The target is a FimD/PapC C-terminal domain-containing protein from Gammaproteobacteria, possibly a single domain of it: QKFDLFNKAIGYAKLDTRKGYQIIGVIRLADGSHPPLGISVKDETSHKELGLVADGGFVYLNGIQDDNKLALRWGDKSCFIQPPNSSNLTTGTAILPCISQN

The starting binder is a 122-residue nanobody: QVQLQESGGGLVQAGGSLRLSCAKSGRTFSINAMGWFRQAPGKEREFVAAIIWNNGRTNYADSVKGRFTILRDKGMNTAYLQMNSLEPEDTAVYYCAAFVWDDDAEKQYIFWGQGTQVTVSS

The target site combines strands, including residues 22–24 and much of 50–62, with loop residues such as 14–18, 49 and 92–93. Numbering runs sequentially along each chain, without an antibody scheme. All structures and outcomes here are predictions from a structural model, unverified by experiment. Each trial mutates the baseline, the best design so far.

## Trial 1

Q: The starting binder has no reliable pose, so its contacts are unknown. True or false: combining Asn32Ile, Thr58Val and Phe99Trp, one in each binding loop (CDR), weakens predicted binding.

A: True. The pose remains uncertain, leaving no contacts to explain the decline.

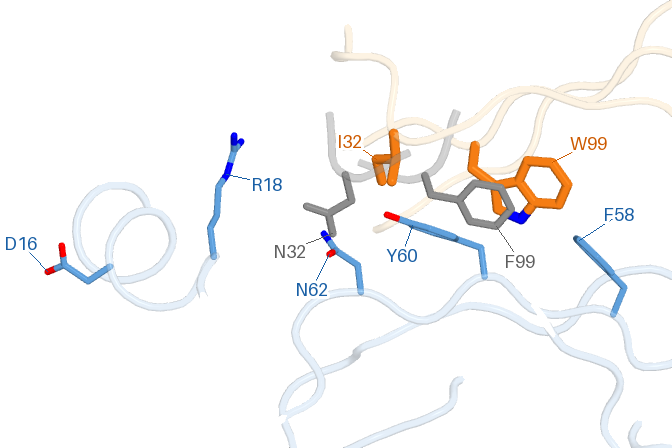
Phe99Trp and Asn32Ile with target Arg18, Phe58 and Tyr60, showing old side chains in gray, new ones in orange and target residues in blue. In every panel, a dashed line is a polar contact in that particular model; the text goes by what most predictions agree on, which may be fewer bonds.

## Trial 2

Q: Where does a variant with Ala50Asn and Arg57Glu, both in CDR2, land relative to the baseline?

A: Below it in predicted binding. Neither design docks convincingly, so the cause is unclear.

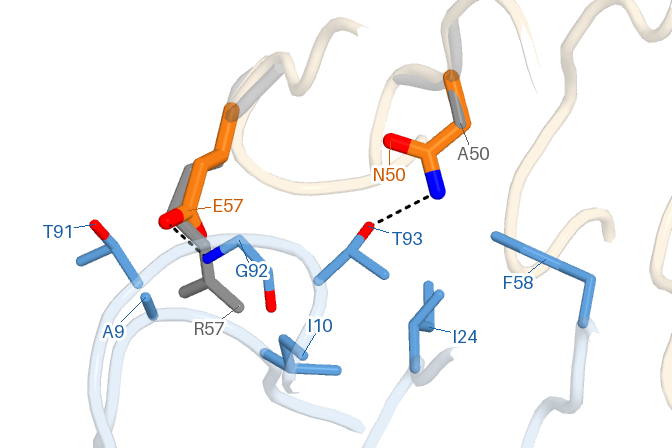
Arg57Glu and Ala50Asn with target Ile24, Phe58 and Thr93, the old binder overlaid on the new pose.

## Trial 3

Q: How does a variant with Thr28Leu in CDR1, Ile52Leu in CDR2 and Phe99Met in CDR3 compare with the baseline in predicted affinity?

A: It falls short. These hydrophobic replacements yield no dependable pose, and their effects cannot be separated.

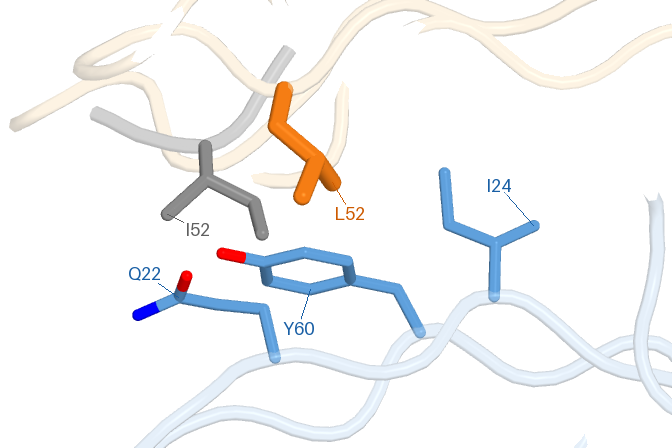
Ile52Leu with target Gln22, Ile24 and Tyr60.

## Trial 4

Q: True or false: Ala33Lys, which puts a long, positive side chain in CDR1, makes a weaker predicted binder.

A: True. With the binder's placement unresolved, the reason stays open.

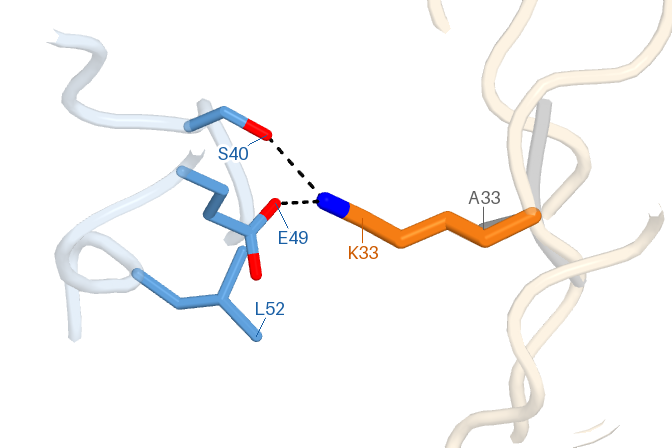
Ala33Lys with target Ser40, Glu49 and Leu52, the old binder overlaid on the new pose.

## Trial 5

Q: Phe29Leu trades an aromatic ring in CDR1 for a smaller hydrophobic group. Where does this variant land?

A: On par in predicted binding, and still without a settled pose. The starting design remains the baseline.

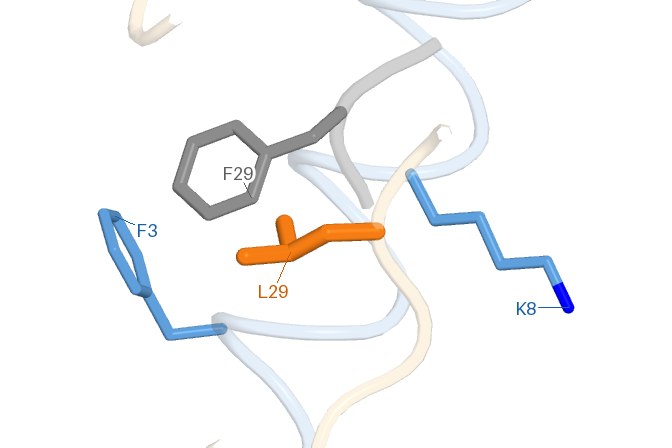
Phe29Leu with target Phe3 and Lys8.

## Trial 6

Q: Gln108Trp replaces a polar amide in CDR3 with a broad aromatic group. How does predicted affinity compare?

A: It far outperforms the baseline. A credible pose emerges, with Trp108 lying against target Glu49, Leu50, Gly51, Leu52, Tyr60 and Asn62 and hydrogen bonding to the backbone of the first two. Glycine has no side chain, so the surface around Gly51 probably offers room for a large hydrophobic anchor. The mutation is kept.

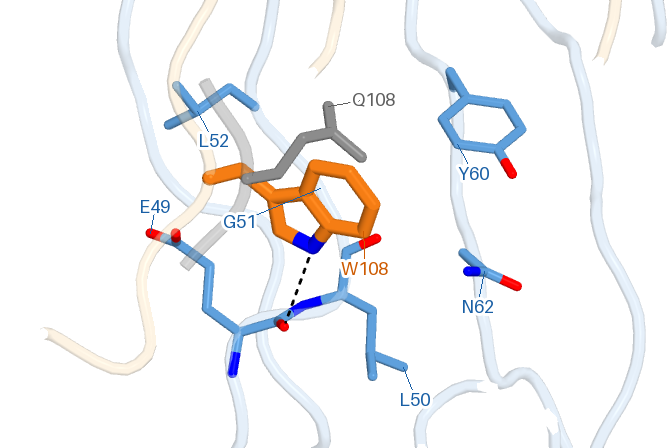
Gln108Trp with target Glu49, Gly51, Leu52 and Tyr60.

## Trial 7

Q: Binder Asn32 in CDR1 touches target Tyr60, and Asp103 in CDR3 touches target Ala13. True or false: Asn32Asp with Asp103Glu weakens predicted binding.

A: False, it is predicted to become much stronger. Asp32 retains the Tyr60 contact, forms a salt bridge with target Arg18 and hydrogen bonds to target Asn62. Glu103 finds no lasting partner, while binder Trp101 gains contact with target Lys48. The new charge pair is a plausible cause, although neither mutation is tested alone. Both carry forward.

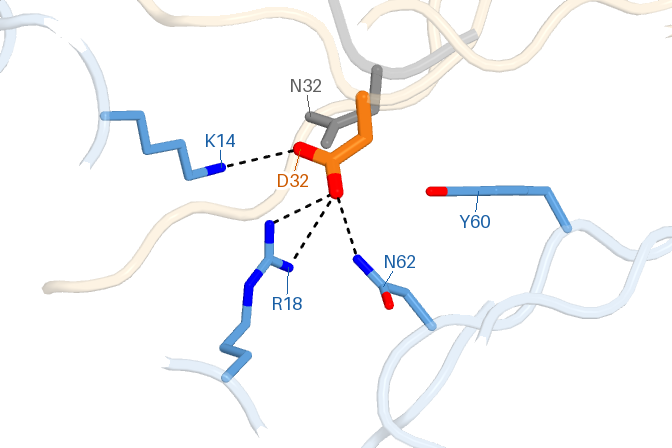
Asn32Asp with target Arg18, Tyr60 and Asn62.

## Trial 8

Q: Binder Ala33 touches target Tyr60, Asn54 in CDR2 has no consistent contact, and binder Trp108 covers the patch around target Gly51. Where does a variant with Ala33Leu, Asn54Ser and Trp108Met land?

A: Above the baseline in predicted binding, so all three are kept. Leu33 reaches target Ile24 as well as Tyr60, while Ser54 stays unengaged. Met108 retains a backbone hydrogen bond to target Glu49 and covers a smaller patch of target Gly51, Leu52 and Tyr60.

Elsewhere, binder Glu103 meets target Leu15, though both it and binder Asp32 now approach the negative target Asp16. Binder Asp32, Ala50 and Tyr60 lose their respective contacts with target Asn62, Phe58 and Thr93. Added hydrophobic packing may outweigh these costs, but no single mutation can take the credit.

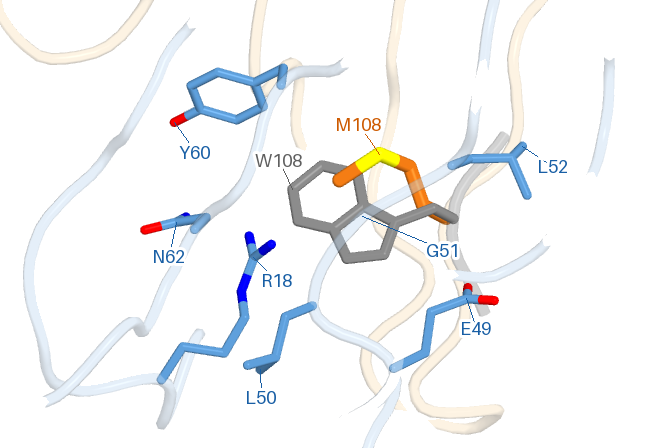
Trp108Met with target Glu49, Gly51, Leu52 and Tyr60.

## Trial 9

Q: Asp104 in CDR3 rests against target Lys14 and forms a salt bridge with it. How does Asp104Trp compare with the baseline in predicted affinity?

A: It matches closely and is not adopted. Trp104 lies against target Gly11, Tyr12 and Lys14, while binder Glu106 takes over the salt bridge. Either these contacts compensate or the original bridge contributes little.

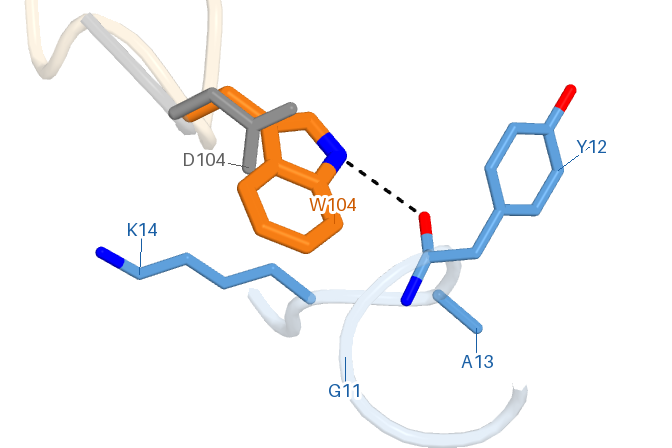
Asp104Trp with target Gly11, Tyr12 and Lys14.

## Trial 10

Q: In CDR3, Glu103 touches target Leu15 and Asp16 and hydrogen bonds to target Thr17, while Glu106 grazes target Glu49. True or false: Glu103Trp with Glu106Asp weakens predicted binding.

A: True, and the baseline stands. Trp103 contacts target Lys14 and Leu15 but lacks the Thr17 bond, and Asp106 only brushes target Lys48 and Glu49. Binder Asp104 loses its salt bridge. The polar losses may outweigh new hydrogen bonds from binder Asp32 and Asn55 to target Asn62 and Gln22, though either mutation could be responsible.

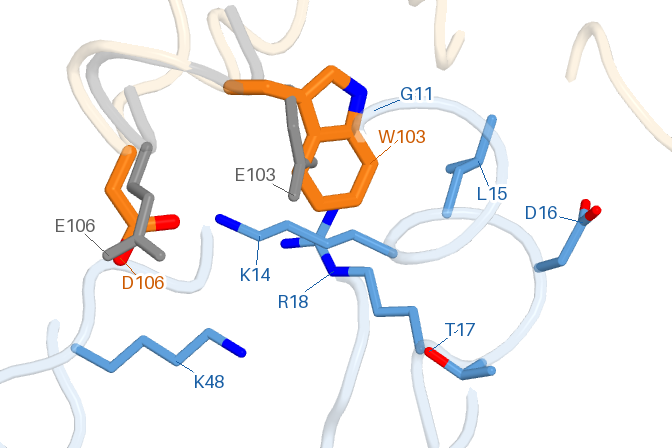
Glu103Trp and Glu106Asp with target Lys14, Leu15, Thr17 and Lys48.

## Trial 11

Q: Trp101 in CDR3 leans on target Arg18. Where does Trp101Glu land relative to the baseline?

A: Below it in predicted binding, so it is dropped. Glutamate could in principle pair with arginine, but Glu101 merely skims target Asn62. Binder Asp32 also loses its bridge to Arg18, and binder Glu103 leaves target Leu15. Aromatic rings pack well against arginine, so tryptophan may hold Arg18 in place for that bridge.

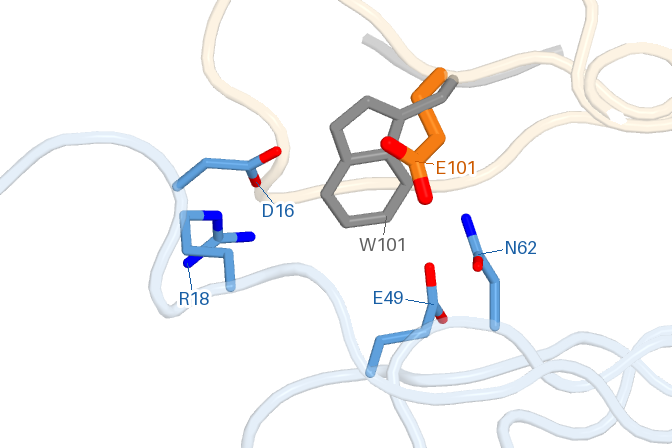
Trp101Glu with target Asp16, Arg18 and Asn62.

## Trial 12

Q: Lys107 in CDR3 forms a salt bridge with target Glu49. How does Lys107Arg compare in predicted affinity?

A: It is close to the baseline, which stays. Arg107 keeps the positive charge but makes only marginal contact with Glu49, suggesting that this bridge adds little.

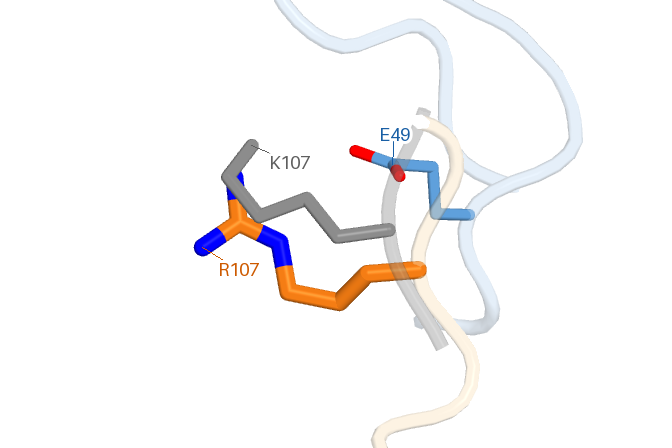
Lys107Arg with target Glu49.

## Trial 13

Q: Asp104Ser removes the CDR3 charge that pairs with target Lys14. True or false: this makes a weaker predicted binder.

A: False; predicted binding barely shifts, and the baseline is unchanged. Ser104 still touches Lys14, without a salt bridge. Since serine and tryptophan both substitute, neither charge nor size seems critical here.

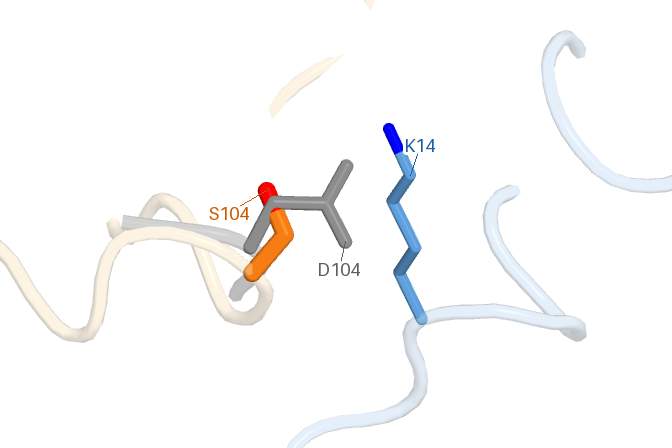
Asp104Ser with target Lys14.

## Trial 14

Q: In CDR2, Ile52 sits against target Ile24 and Tyr60. Binder Asn59 touches target Ile24 and Thr93, hydrogen bonding to Thr93 and the backbone of target Gly92. Where does Ile52Tyr with Asn59Phe land?

A: Far below the baseline in predicted binding, and neither is kept. Tyr52 retains isoleucine's partners and adds target Gln22. Phe59 touches target Ile24, Thr91 and Gly92, but its side chain cannot make asparagine's hydrogen bonds. Binder Asp32 and Leu33 gain contacts, while binder Glu103 loses target Leu15. Lost hydrogen bonds or crowding by the two rings could explain the fall.

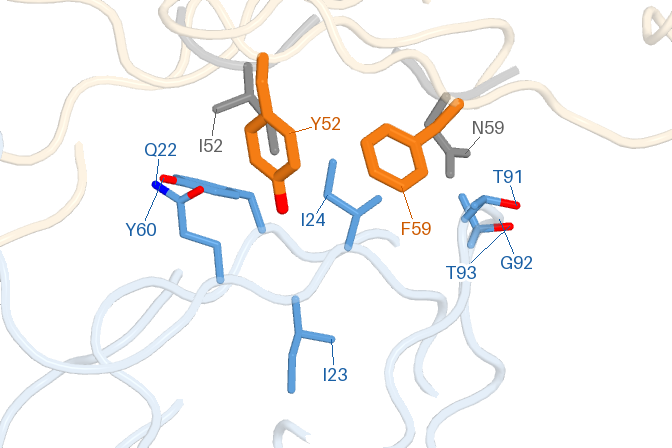
Asn59Phe and Ile52Tyr with target Ile24, Tyr60, Gly92 and Thr93.

## Trial 15

Q: Leu33 in CDR1 nestles against target Ile24 and Tyr60. How does Leu33Asp compare with the baseline in predicted affinity?

A: It falls far short and is discarded. The binder can no longer be placed reliably. Burying a charge against this largely nonpolar patch probably costs favorable interactions with water. The decline with Ala33Lys is consistent with this, though it occurs in a design with an uncertain pose.

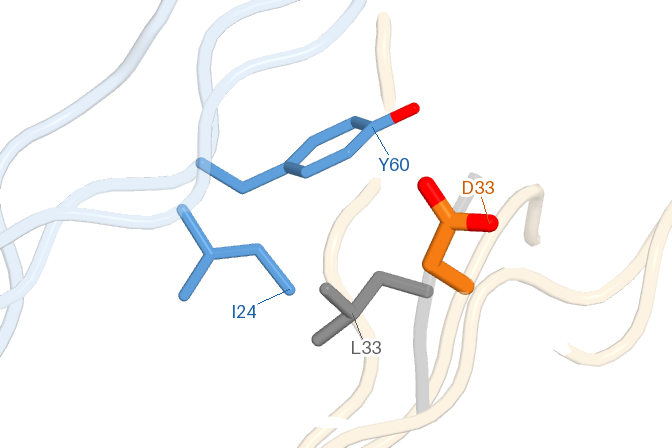
Leu33Asp with target Ile24 and Tyr60, the variant overlaid on the earlier design's pose.

## Trial 16

Q: Binder Asp32 pairs with target Arg18, and binder Glu103 hydrogen bonds to target Thr17, but both lie near the like-charged target Asp16. True or false: reverting them through Asp32Asn and Glu103Asp weakens predicted binding.

A: True, so the baseline holds. Asn32 touches target Tyr60 and hydrogen bonds to target Asn62 but lacks the salt bridge, and the shorter Asp103 makes no persistent contact. As in trial 7, charge at 32, reach at 103 or both appear useful.

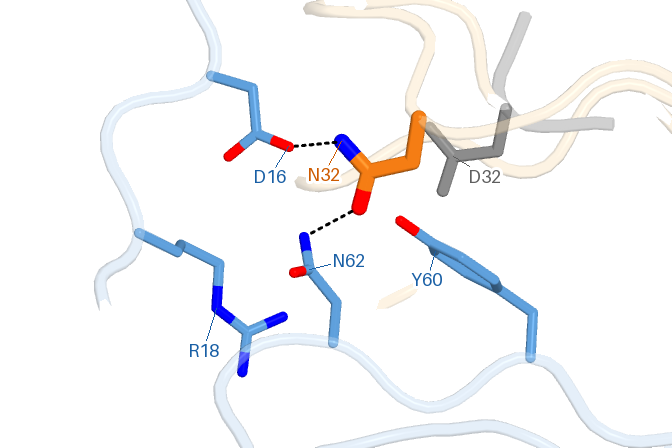
Asp32Asn with target Asp16, Arg18, Tyr60 and Asn62.

## The resulting design

The best design comes from trial 8 and is predicted to bind far better than the start, with a confidently modelled interface. Its net mutations are Asn32Asp, Ala33Leu, Asn54Ser, Asp103Glu and Gln108Met.

Its sequence is: QVQLQESGGGLVQAGGSLRLSCAKSGRTFSIDLMGWFRQAPGKEREFVAAIIWSNGRTNYADSVKGRFTILRDKGMNTAYLQMNSLEPEDTAVYYCAAFVWDEDAEKMYIFWGQGTQVTVSS

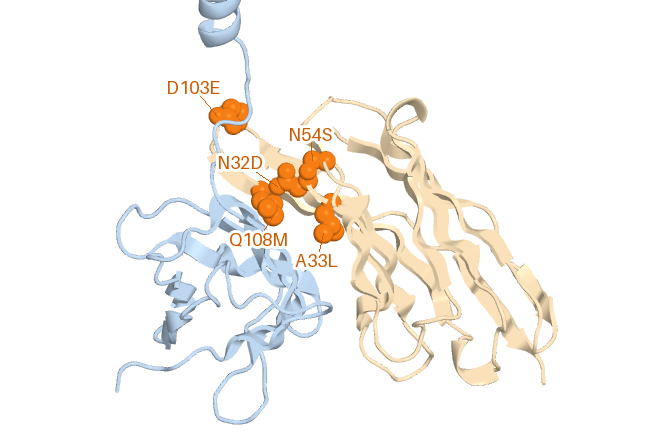
The final complex, with the target in pale blue, the binder in pale orange and side chains that differ from the start as orange spheres.

## What this target wants

The predictions favor hydrophobic coverage of the target's strands. Binder position 108 suits a sizeable nonpolar side chain, tryptophan or methionine, over target Gly51, Leu52 and Tyr60. Binder Leu33 and Ile52 cover target Ile24 and Tyr60. Binder Phe37, Phe47, Phe99 and Ile110 extend the packing around target Ala54 and Phe58, and framework Arg45 pairs with target Asp55, though no trial isolates these five.

Around that core, the predictions favor binder Asp32 and Trp101 at target Arg18, binder Glu103 reaching target Thr17, and binder Asn59 hydrogen bonding to target Gly92 and Thr93. The evidence for positions 32, 52, 59 and 103 comes only from combined mutations. The salt bridges from binder positions 104 and 107 appear dispensable.

The predictions disfavor a charge at binder position 33, glutamate in place of Trp101, aromatic rings at 52 and 59 together, and Glu103Trp combined with Glu106Asp.